# Side-chain changes in a nanobody against a Planctomycetota RNA-binding protein

The target is an RNA-binding protein from a Planctomycetota bacterium.

Target sequence: MAGSNEISRRDGLTLAQAVKAAGLAETGGQGKFIIREGQIRVNGVPETKPGAQLKVGDRIAMDGEPEWIVTE

Starting nanobody, numbered sequentially: QVQLVETGGGLVQAGGSLRLSCAASGNNFSAYAMGWFRQAPGKQRELVAAIYRRGSTNYADSVKGRFTISRDNTKGSVYLQMNSLKPEDTAVYYCAATLEDDSSGDDFYWGRGTQVTVSS

Structure prediction before any mutation:
Amino acid sequence: MAGSNEISRRDGLTLAQAVKAAGLAETGGQGKFIIREGQIRVNGVPETKPGAQLKVGDRIAMDGEPEWIVTE
Amino acid sequence: QVQLVETGGGLVQAGGSLRLSCAASGNNFSAYAMGWFRQAPGKQRELVAAIYRRGSTNYADSVKGRFTISRDNTKGSVYLQMNSLKPEDTAVYYCAATLEDDSSGDDFYWGRGTQVTVSS
């Protein structure tokens, strides 16, 4: 897959980790507030659990930001 | 780990003010991002305000200009000053905490909540 906005899953990846890695939040704690507020969609559906485990191929979106995809 | 206890809720007339307090027990309070959420009957729990270690804040659109979050790291407390209260602000208000540098995905620590009722 030709990547631009990709985050490696490797040994496991929570939504909170992905949000921070994507730069959608400055800190992990800020990311948890953003997620719990409902600003983050996974595969088009709002996800409010910071600990949600992501799978390869999952797409993470926030309004006004480029979409991110989870890879190997 | 941290325990959170909210106080300051009550019954107030529309247009009035209340100040909520959240006392955090445990060590390392200054490392926590803190926030207030609220839940009205039949609705989802929603963010009201957050305050981070560096002092930056975030507010729900519905409370901007009326509510102010603040923290006192010496006392281990976070506050919510609520002015110009409306009946729509009626809810149980919950204090929430997470280590700001924690990216593990663990949920917030939550208080038990304090009821705020705004009568018209």

Every structure here, and every gain, loss or tie, is a computed estimate rather than a measurement.

## Thr98→Ser/Glu100→Tyr/Asp102→Trp

These changes fell in the binder's CDR3 loop. Thr98 lay against target Gly29 and Lys32, Glu100 made backbone hydrogen bonds with target Thr27, Gly28 and Gly29, and Asp102 formed a salt bridge with target Lys32.

With them in place, the binder was predicted to fall far short of the starting design, which remained the incumbent, or best design so far. No reliable pose emerged. Trading acidic side chains for bulky aromatics may have spoiled a close polar fit.

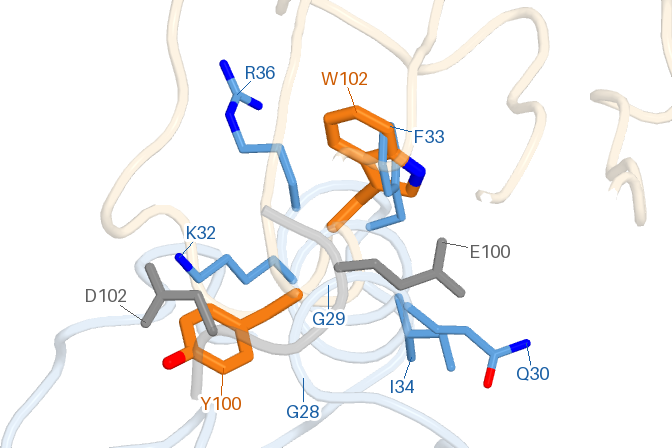
Glu100→Tyr and Asp102→Trp laid onto the earlier pose near target Gly29, Lys32 and Phe33, with old side chains gray, new ones orange and target residues blue. Dashes in these pictures mark polar contacts in a single prediction; the text counts only contacts that most of the models share.

## Asn58→Arg

Asn58, in CDR2, only grazed target Glu37.

The variant gave a predicted gain in affinity and became the incumbent. Arg58 formed a salt bridge with Glu37, probably because its long, positive side chain could reach the carboxylate. Binder Glu100 also gained hydrogen bonds to target Thr27 and Gln30.

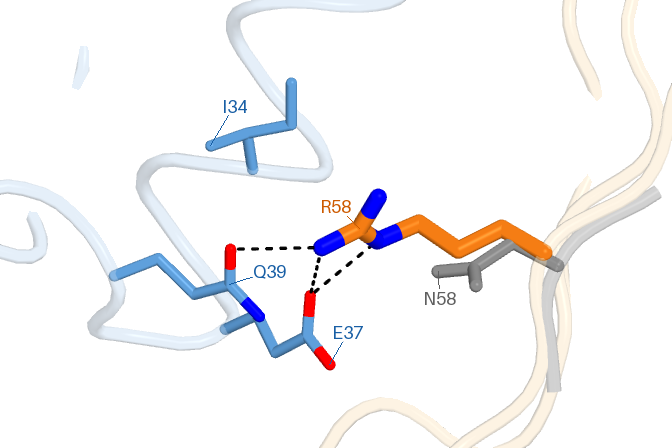
Asn58→Arg with target Ile34, Glu37 and Gln39.

## Ala33→Lys/Arg58→Glu/Asp106→Asn

The binder's CDR1 residue Ala33 rested on target Phe33, Arg58 paired with target Glu37, and the backbone of CDR3's Asp106 bonded to target Lys32.

Relative to the incumbent, these changes made the predicted interaction far weaker and were dropped. The pose was uncertain. Glu58 could have repelled Glu37, and lysine may have crowded the target's ring.

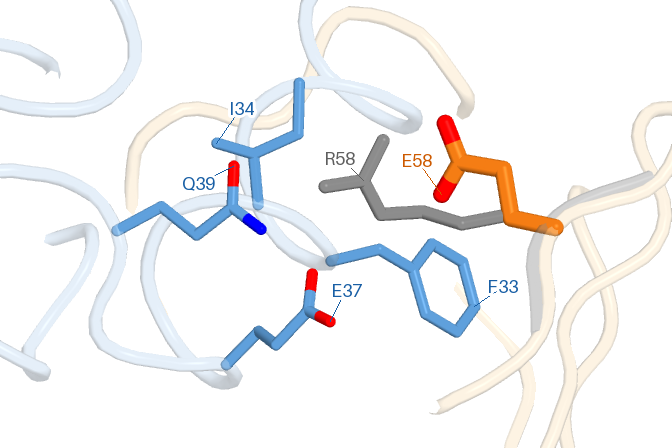
Arg58→Glu laid onto the earlier pose near target Ile34, Glu37 and Gln39.

## Tyr52→Ser

Tyr52, in CDR2, lay against target Gln30 and Phe33.

In this variant, modelled binding was far weaker than in the incumbent, which stayed. Ser52 made no lasting contact, and binder Glu100 lost its bond to Gln30. In this pose, serine was probably too short to replace the ring's packing.

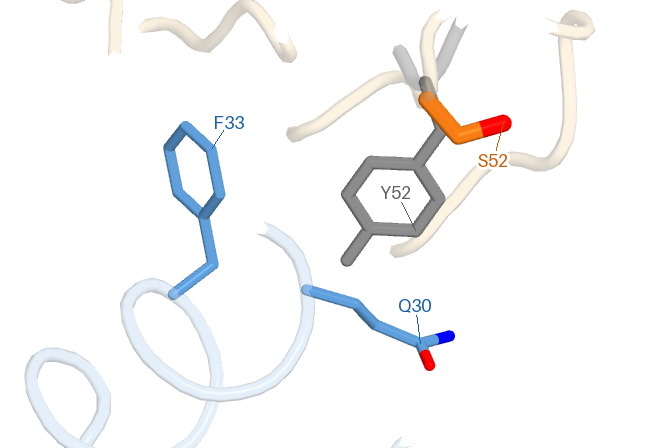
Tyr52→Ser with target Gln30 and Phe33.

## Glu100→Pro/Asp102→Phe/Phe108→Leu

In CDR3, Glu100 bonded to target Thr27, Gly29 and Gln30, Asp102 paired with target Lys32, and Phe108 covered target Lys32, Phe33 and Arg36.

So changed, the binder was predicted to underperform the incumbent by a wide margin and was discarded. Its placement was unresolved. Proline cannot donate a backbone hydrogen bond, nor phenylalanine form a salt bridge, so either may have loosened the loop.

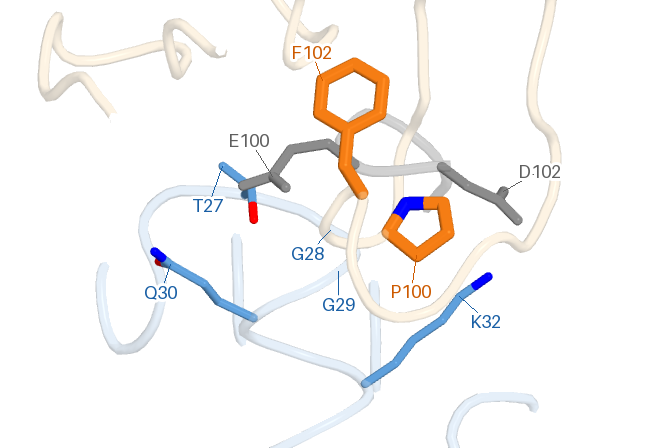
Glu100→Pro and Asp102→Phe with target Thr27, Gly29 and Lys32.

## Leu99→Arg/Glu100→Tyr/Phe108→Thr

Binder Leu99 brushed target Gly29, Glu100 bonded around target Thr27 and Gln30, and Phe108 rested on the target helix from Lys32 to Arg36.

The variant showed a large predicted loss of affinity and was not kept. No dependable pose formed. Losing Glu100 was again a possible cause, though threonine also offered much less packing surface than Phe108.

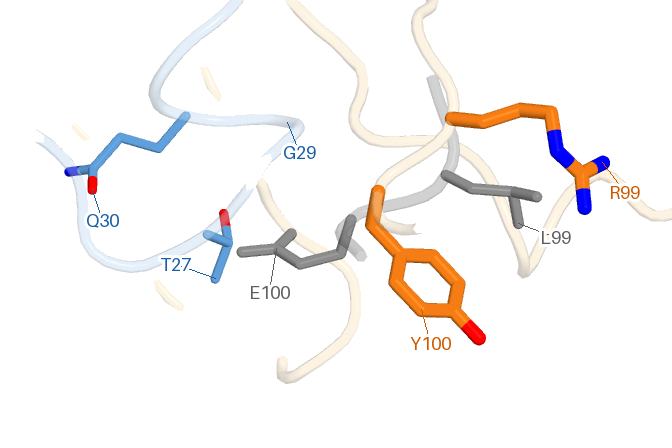
Leu99→Arg and Glu100→Tyr with target Thr27, Gly29 and Gln30.

## Gly35→Ser/Tyr52→Glu/Ser103→Ala

Gly35, in CDR1, scarcely met target Phe33. Binder Tyr52 covered target Gln30 and Phe33, and CDR3's Ser103 leaned on target Gln17.

Against the incumbent, these changes greatly weakened the computed interaction and were rejected. Ser35 reached Phe33, and Ala103 engaged target Thr14, Ala16 and Gln17. However, Glu52 only skimmed the surface, and binder Glu100 lost its bonds to target Thr27. Those losses probably outweighed the additions.

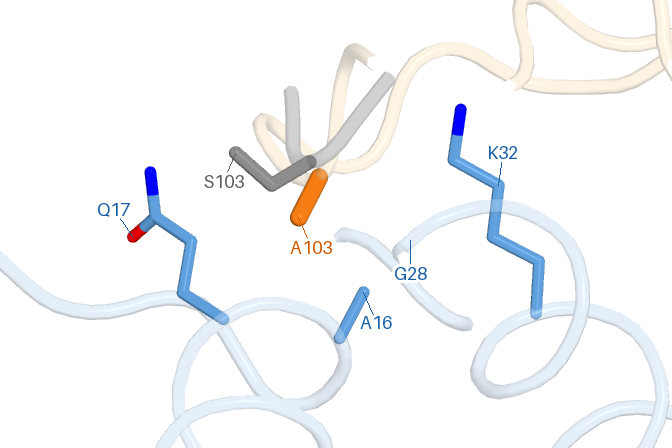
Ser103→Ala with target Ala16, Gln17 and Lys32.

## Tyr52→Ser/Ser56→Pro/Phe108→Ile

Binder Tyr52 sat on target Gln30 and Phe33, CDR2's Ser56 had no stable partner, and Phe108 lay across target Lys32, Phe33 and Arg36.

Here the predicted bond with the target was stronger than the incumbent's, and all three changes were carried forward. The pose shifted. Ser52 now hydrogen-bonded to target Thr27 and Gln30, Pro56 packed against target Glu26 and bonded to Gln30 through its backbone, and Ile108 retained Phe33 and Arg36. Binder Arg58 lost its salt bridge.

Tyr52→Ser alone had fared badly, so its value evidently depended on its companions. Together they may have let CDR2 settle where a small hydroxyl side chain was useful.

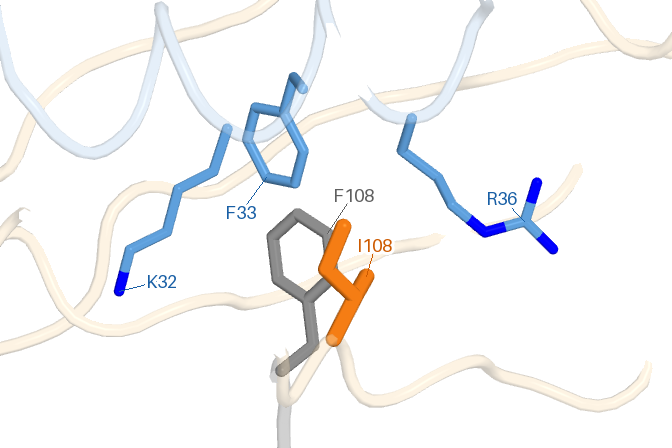
Phe108→Ile with target Lys32, Phe33 and Arg36.

## Ala33→Pro/Pro56→Ala/Ser104→Thr

Binder Ala33 now rested on target Gly29, Pro56 engaged target Glu26 and Gln30, and CDR3's Ser104 hydrogen-bonded to target Lys32.

With these changes, the binder was expected to trail the incumbent badly, so they were dropped. Pro33 kept Gly29, but Ala56 lost contact, Thr104 lost the Lys32 bond, and binder Ser52 let go of target Thr27 and Gln30. This suggested that the rigid Pro56 had helped position CDR2.

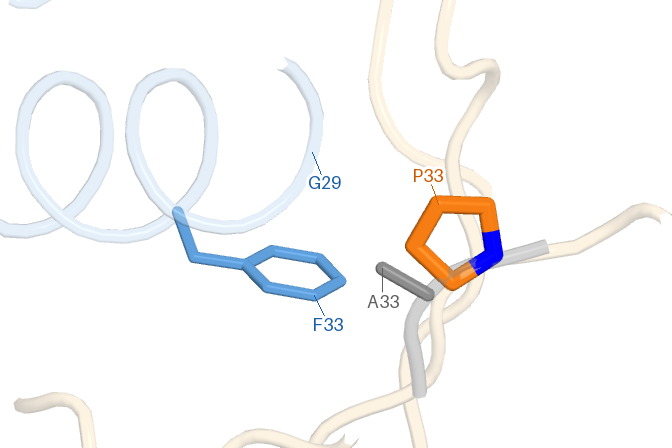
Ala33→Pro with target Gly29 and Phe33.

## Ala97→Glu

Ala97, at the base of CDR3, made only glancing contact with target Phe33.

The variant brought a predicted loss of affinity, and the incumbent stood. Glu97 added no contact, while bonds elsewhere were reshuffled, including the loss of binder Arg58's bond to the target Leu24 backbone. The larger side chain may have disturbed the loop's seating.

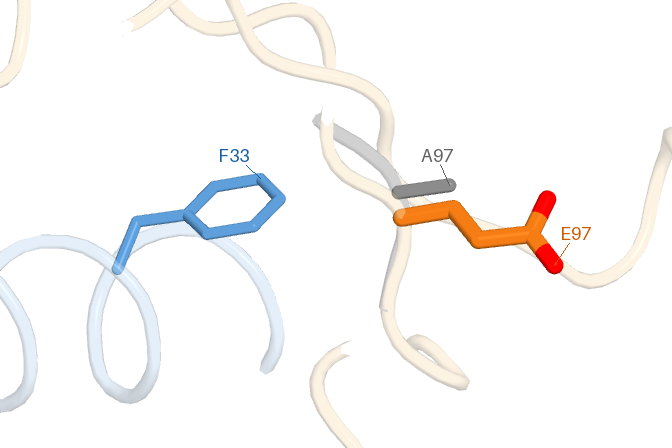
Ala97→Glu with target Phe33.

## Thr98→Ser/Leu99→Ile/Asp102→Glu

Binder Thr98 packed against target Gly29, Lys32 and Phe33, the Leu99 backbone bonded to Lys32, and Asp102 lay on target Ala16 and Gln17.

Relative to the incumbent, the predicted interaction was weaker, and the changes were not retained. Ile99 kept its bond, and Glu102 extended to target Lys20. Ser98 exchanged packing on Gly29 for a hydrogen bond, and binder Pro56 left target Glu26. Losing threonine's methyl group may have loosened the fit.

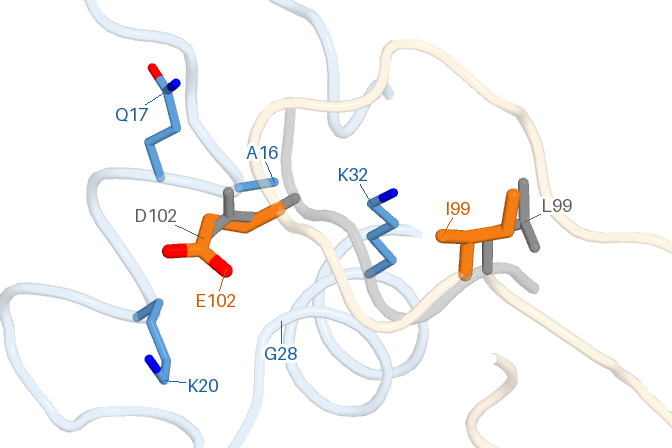
Leu99→Ile and Asp102→Glu with target Gln17, Lys20 and Lys32.

## Ser52→Asp

Binder Ser52 hydrogen-bonded to target Thr27 and Gln30.

In this variant, computed binding was weaker than in the incumbent, which was kept. Asp52 still touched Thr27 but lost both bonds, and binder Pro56 lost its hold on target Glu26 and Gln30. A carboxylate, unable to donate hydrogen bonds, was probably a poor substitute for the hydroxyl.

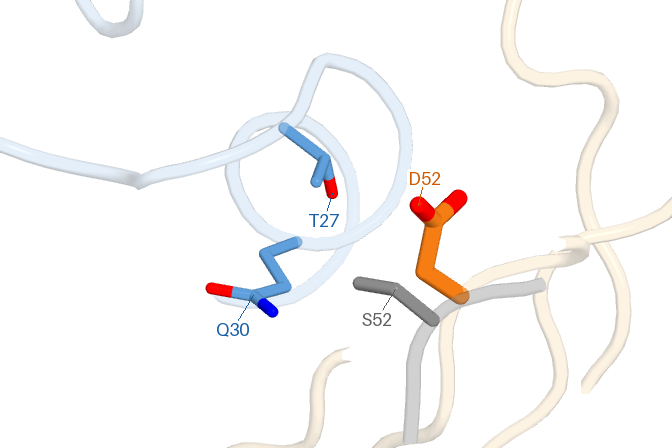
Ser52→Asp with target Thr27 and Gln30.

## Leu99→Ile

Binder Leu99 met target Lys32 through a backbone hydrogen bond.

With isoleucine there, the binder was predicted to match the incumbent and did not replace it. The bond persisted, as might be expected of a main-chain contact. This change was therefore unlikely to explain the earlier Thr98→Ser/Leu99→Ile/Asp102→Glu result by itself.

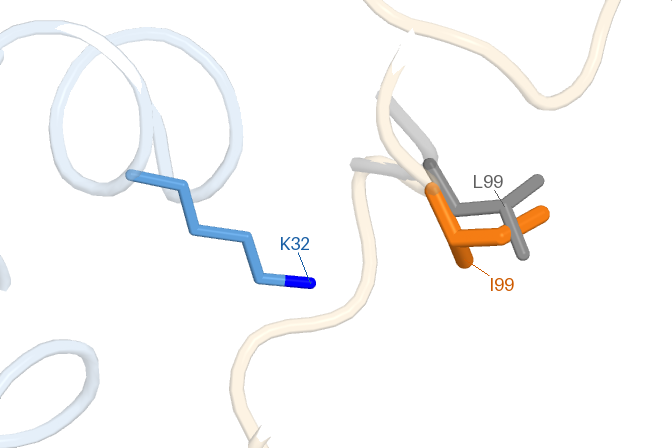
Leu99→Ile with target Lys32.

## Thr98→Val/Asp102→Glu/Ser103→Asp

Binder Thr98 sat against target Gly29, Lys32 and Phe33, Asp102 touched target Ala16 and Gln17, and Ser103 just brushed Gln17.

The variant yielded a predicted gain in affinity and became the incumbent. Val98 preserved threonine's branched shape and packing, Glu102 formed a salt bridge with target Lys20, and Asp103 hydrogen-bonded to Gln17. The acidic loop tip seemed to suit this helix. Since Glu102 had also appeared in a losing design, the credit belonged to the combination.

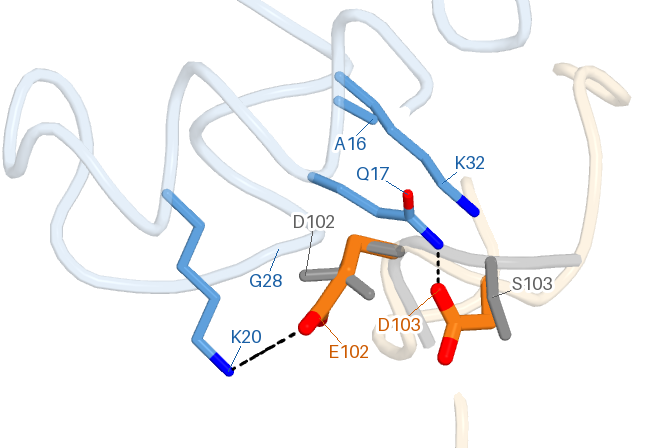
Asp102→Glu and Ser103→Asp with target Ala16, Gln17 and Lys20.

## Ser52→Phe/Glu100→Asp/Ser104→Asp

Binder Ser52 bonded to target Thr27 and Gln30, Glu100 to Thr27 and the target Gly29 backbone, and Ser104 to target Lys32.

Compared with the incumbent, these changes left the modelled interaction much weaker and were discarded. Asp100 kept bonds to Thr27 and Gly29, but Asp104 lost the Lys32 bond. Phe52 packed against Gln30 and target Phe33 much as tyrosine once had, while binder Pro56 lost its contacts. The ring was probably incompatible with the shifted CDR2.

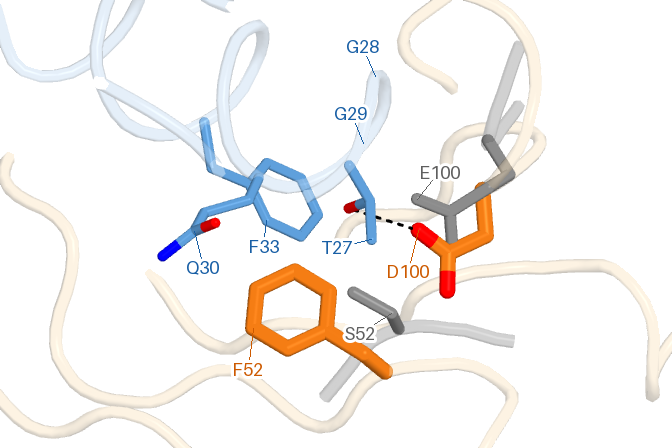
Ser52→Phe and Glu100→Asp with target Thr27, Gln30 and Phe33.

## Ala97→Tyr

Binder Ala97 lay at the fringe of target Phe33.

In this variant, predicted binding was weaker than in the incumbent, so alanine stayed. Tyr97 gained no packing, while binder Pro56 lost its bond to target Gln30 and Asp106 left target Lys49. As with glutamate, added bulk may have unsettled the loops, though local contacts did not explain the loss.

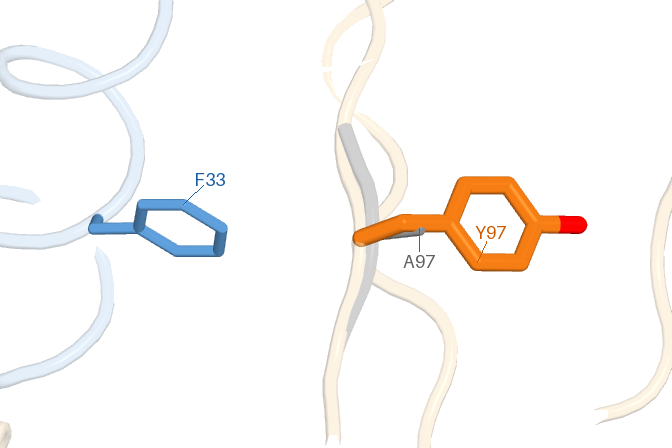
Ala97→Tyr with target Phe33.

## Ser104→Leu/Asp106→Thr/Ile108→Pro

Binder Ser104 bonded to target Lys32. Asp106 engaged target Arg36 and the loop of Lys49, Pro50 and Gly51, while Ile108 covered target Phe33 and Arg36.

Carrying these changes, the binder was predicted to perform far below the incumbent and was set aside. Leu104 reached Lys32 only through its backbone, Thr106 disengaged, and Pro108 lost Phe33. This side of CDR3 had probably lost both polar and hydrophobic anchoring.

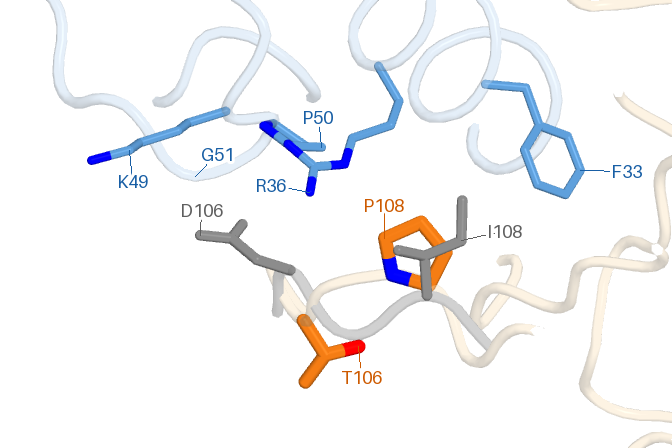
Asp106→Thr and Ile108→Pro with target Phe33, Arg36, Lys49 and Gly51.

## Arg58→Gln/Glu100→Arg/Ser104→Asn

Binder Arg58 bonded to the target Leu24 backbone and lay along target Gln30 and Ile34. Glu100 bonded to target Thr27 and Gly29, and Ser104 to target Lys32.

The variant suffered a large predicted loss of affinity and was rejected. No trustworthy pose remained. Reversing the charge at position 100 could have broken its hydrogen-bond network, though the other changes may also have contributed.

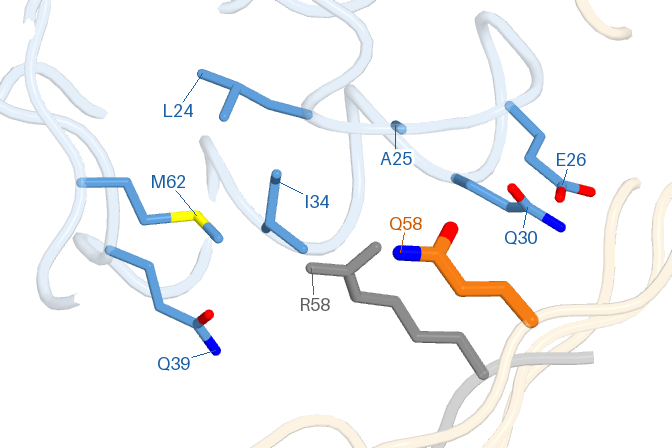
Arg58→Gln with target Leu24, Gln30 and Ile34.

## The final design and what the target favors

The best design combined Tyr52→Ser, Ser56→Pro, Asn58→Arg, Thr98→Val, Asp102→Glu, Ser103→Asp and Phe108→Ile. It was predicted to bind far better than the start, with a confidently modelled interface.

Final sequence: QVQLVETGGGLVQAGGSLRLSCAASGNNFSAYAMGWFRQAPGKQRELVAAISRRGPTRYADSVKGRFTISRDNTKGSVYLQMNSLKPEDTAVYYCAAVLEDEDSGDDIYWGRGTQVTVSS

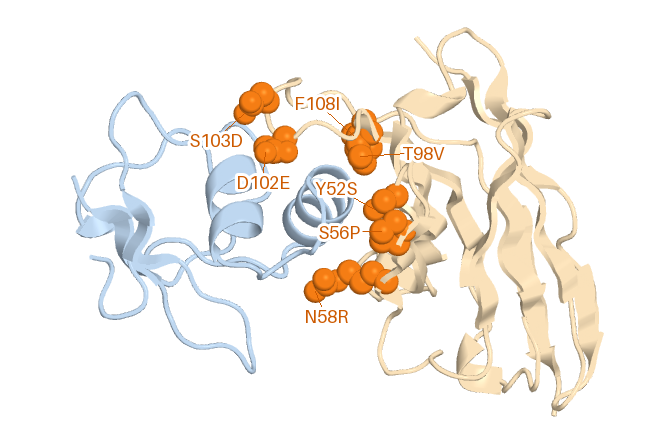
The final complex, with the target pale blue, the binder pale orange and side chains that differ from the start as orange spheres.

The predictions favored hydrophobic cover for target Phe33, supplied by binder Phe37, Leu47, Ala50, Val98 and Ile108. In CDR2, they favored a small hydroxyl at 52 for target Thr27 and Gln30, but only alongside Pro56 and Ile108. Arg58 ended up offering a long side chain to target Ile34 and a hydrogen bond to the Leu24 backbone.

In CDR3, they favored acidic side chains: Glu100 at target Thr27 and Gly29, Glu102 at Lys20, Asp103 at Gln17, and Asp106 at the Lys49 to Gly51 loop. Target Lys32 was held by binder Ser104 and the surrounding backbone.

The predictions argued against enlarging binder Ala97 or placing an acid at 52. Designs that replaced Glu100, Ser104 or Asp106, or removed Arg58 or Pro56, all fared far worse, although each carried several changes. Above all, the preferred side chain depended on the modelled pose, with position 52 favoring a ring in one arrangement and serine in the other.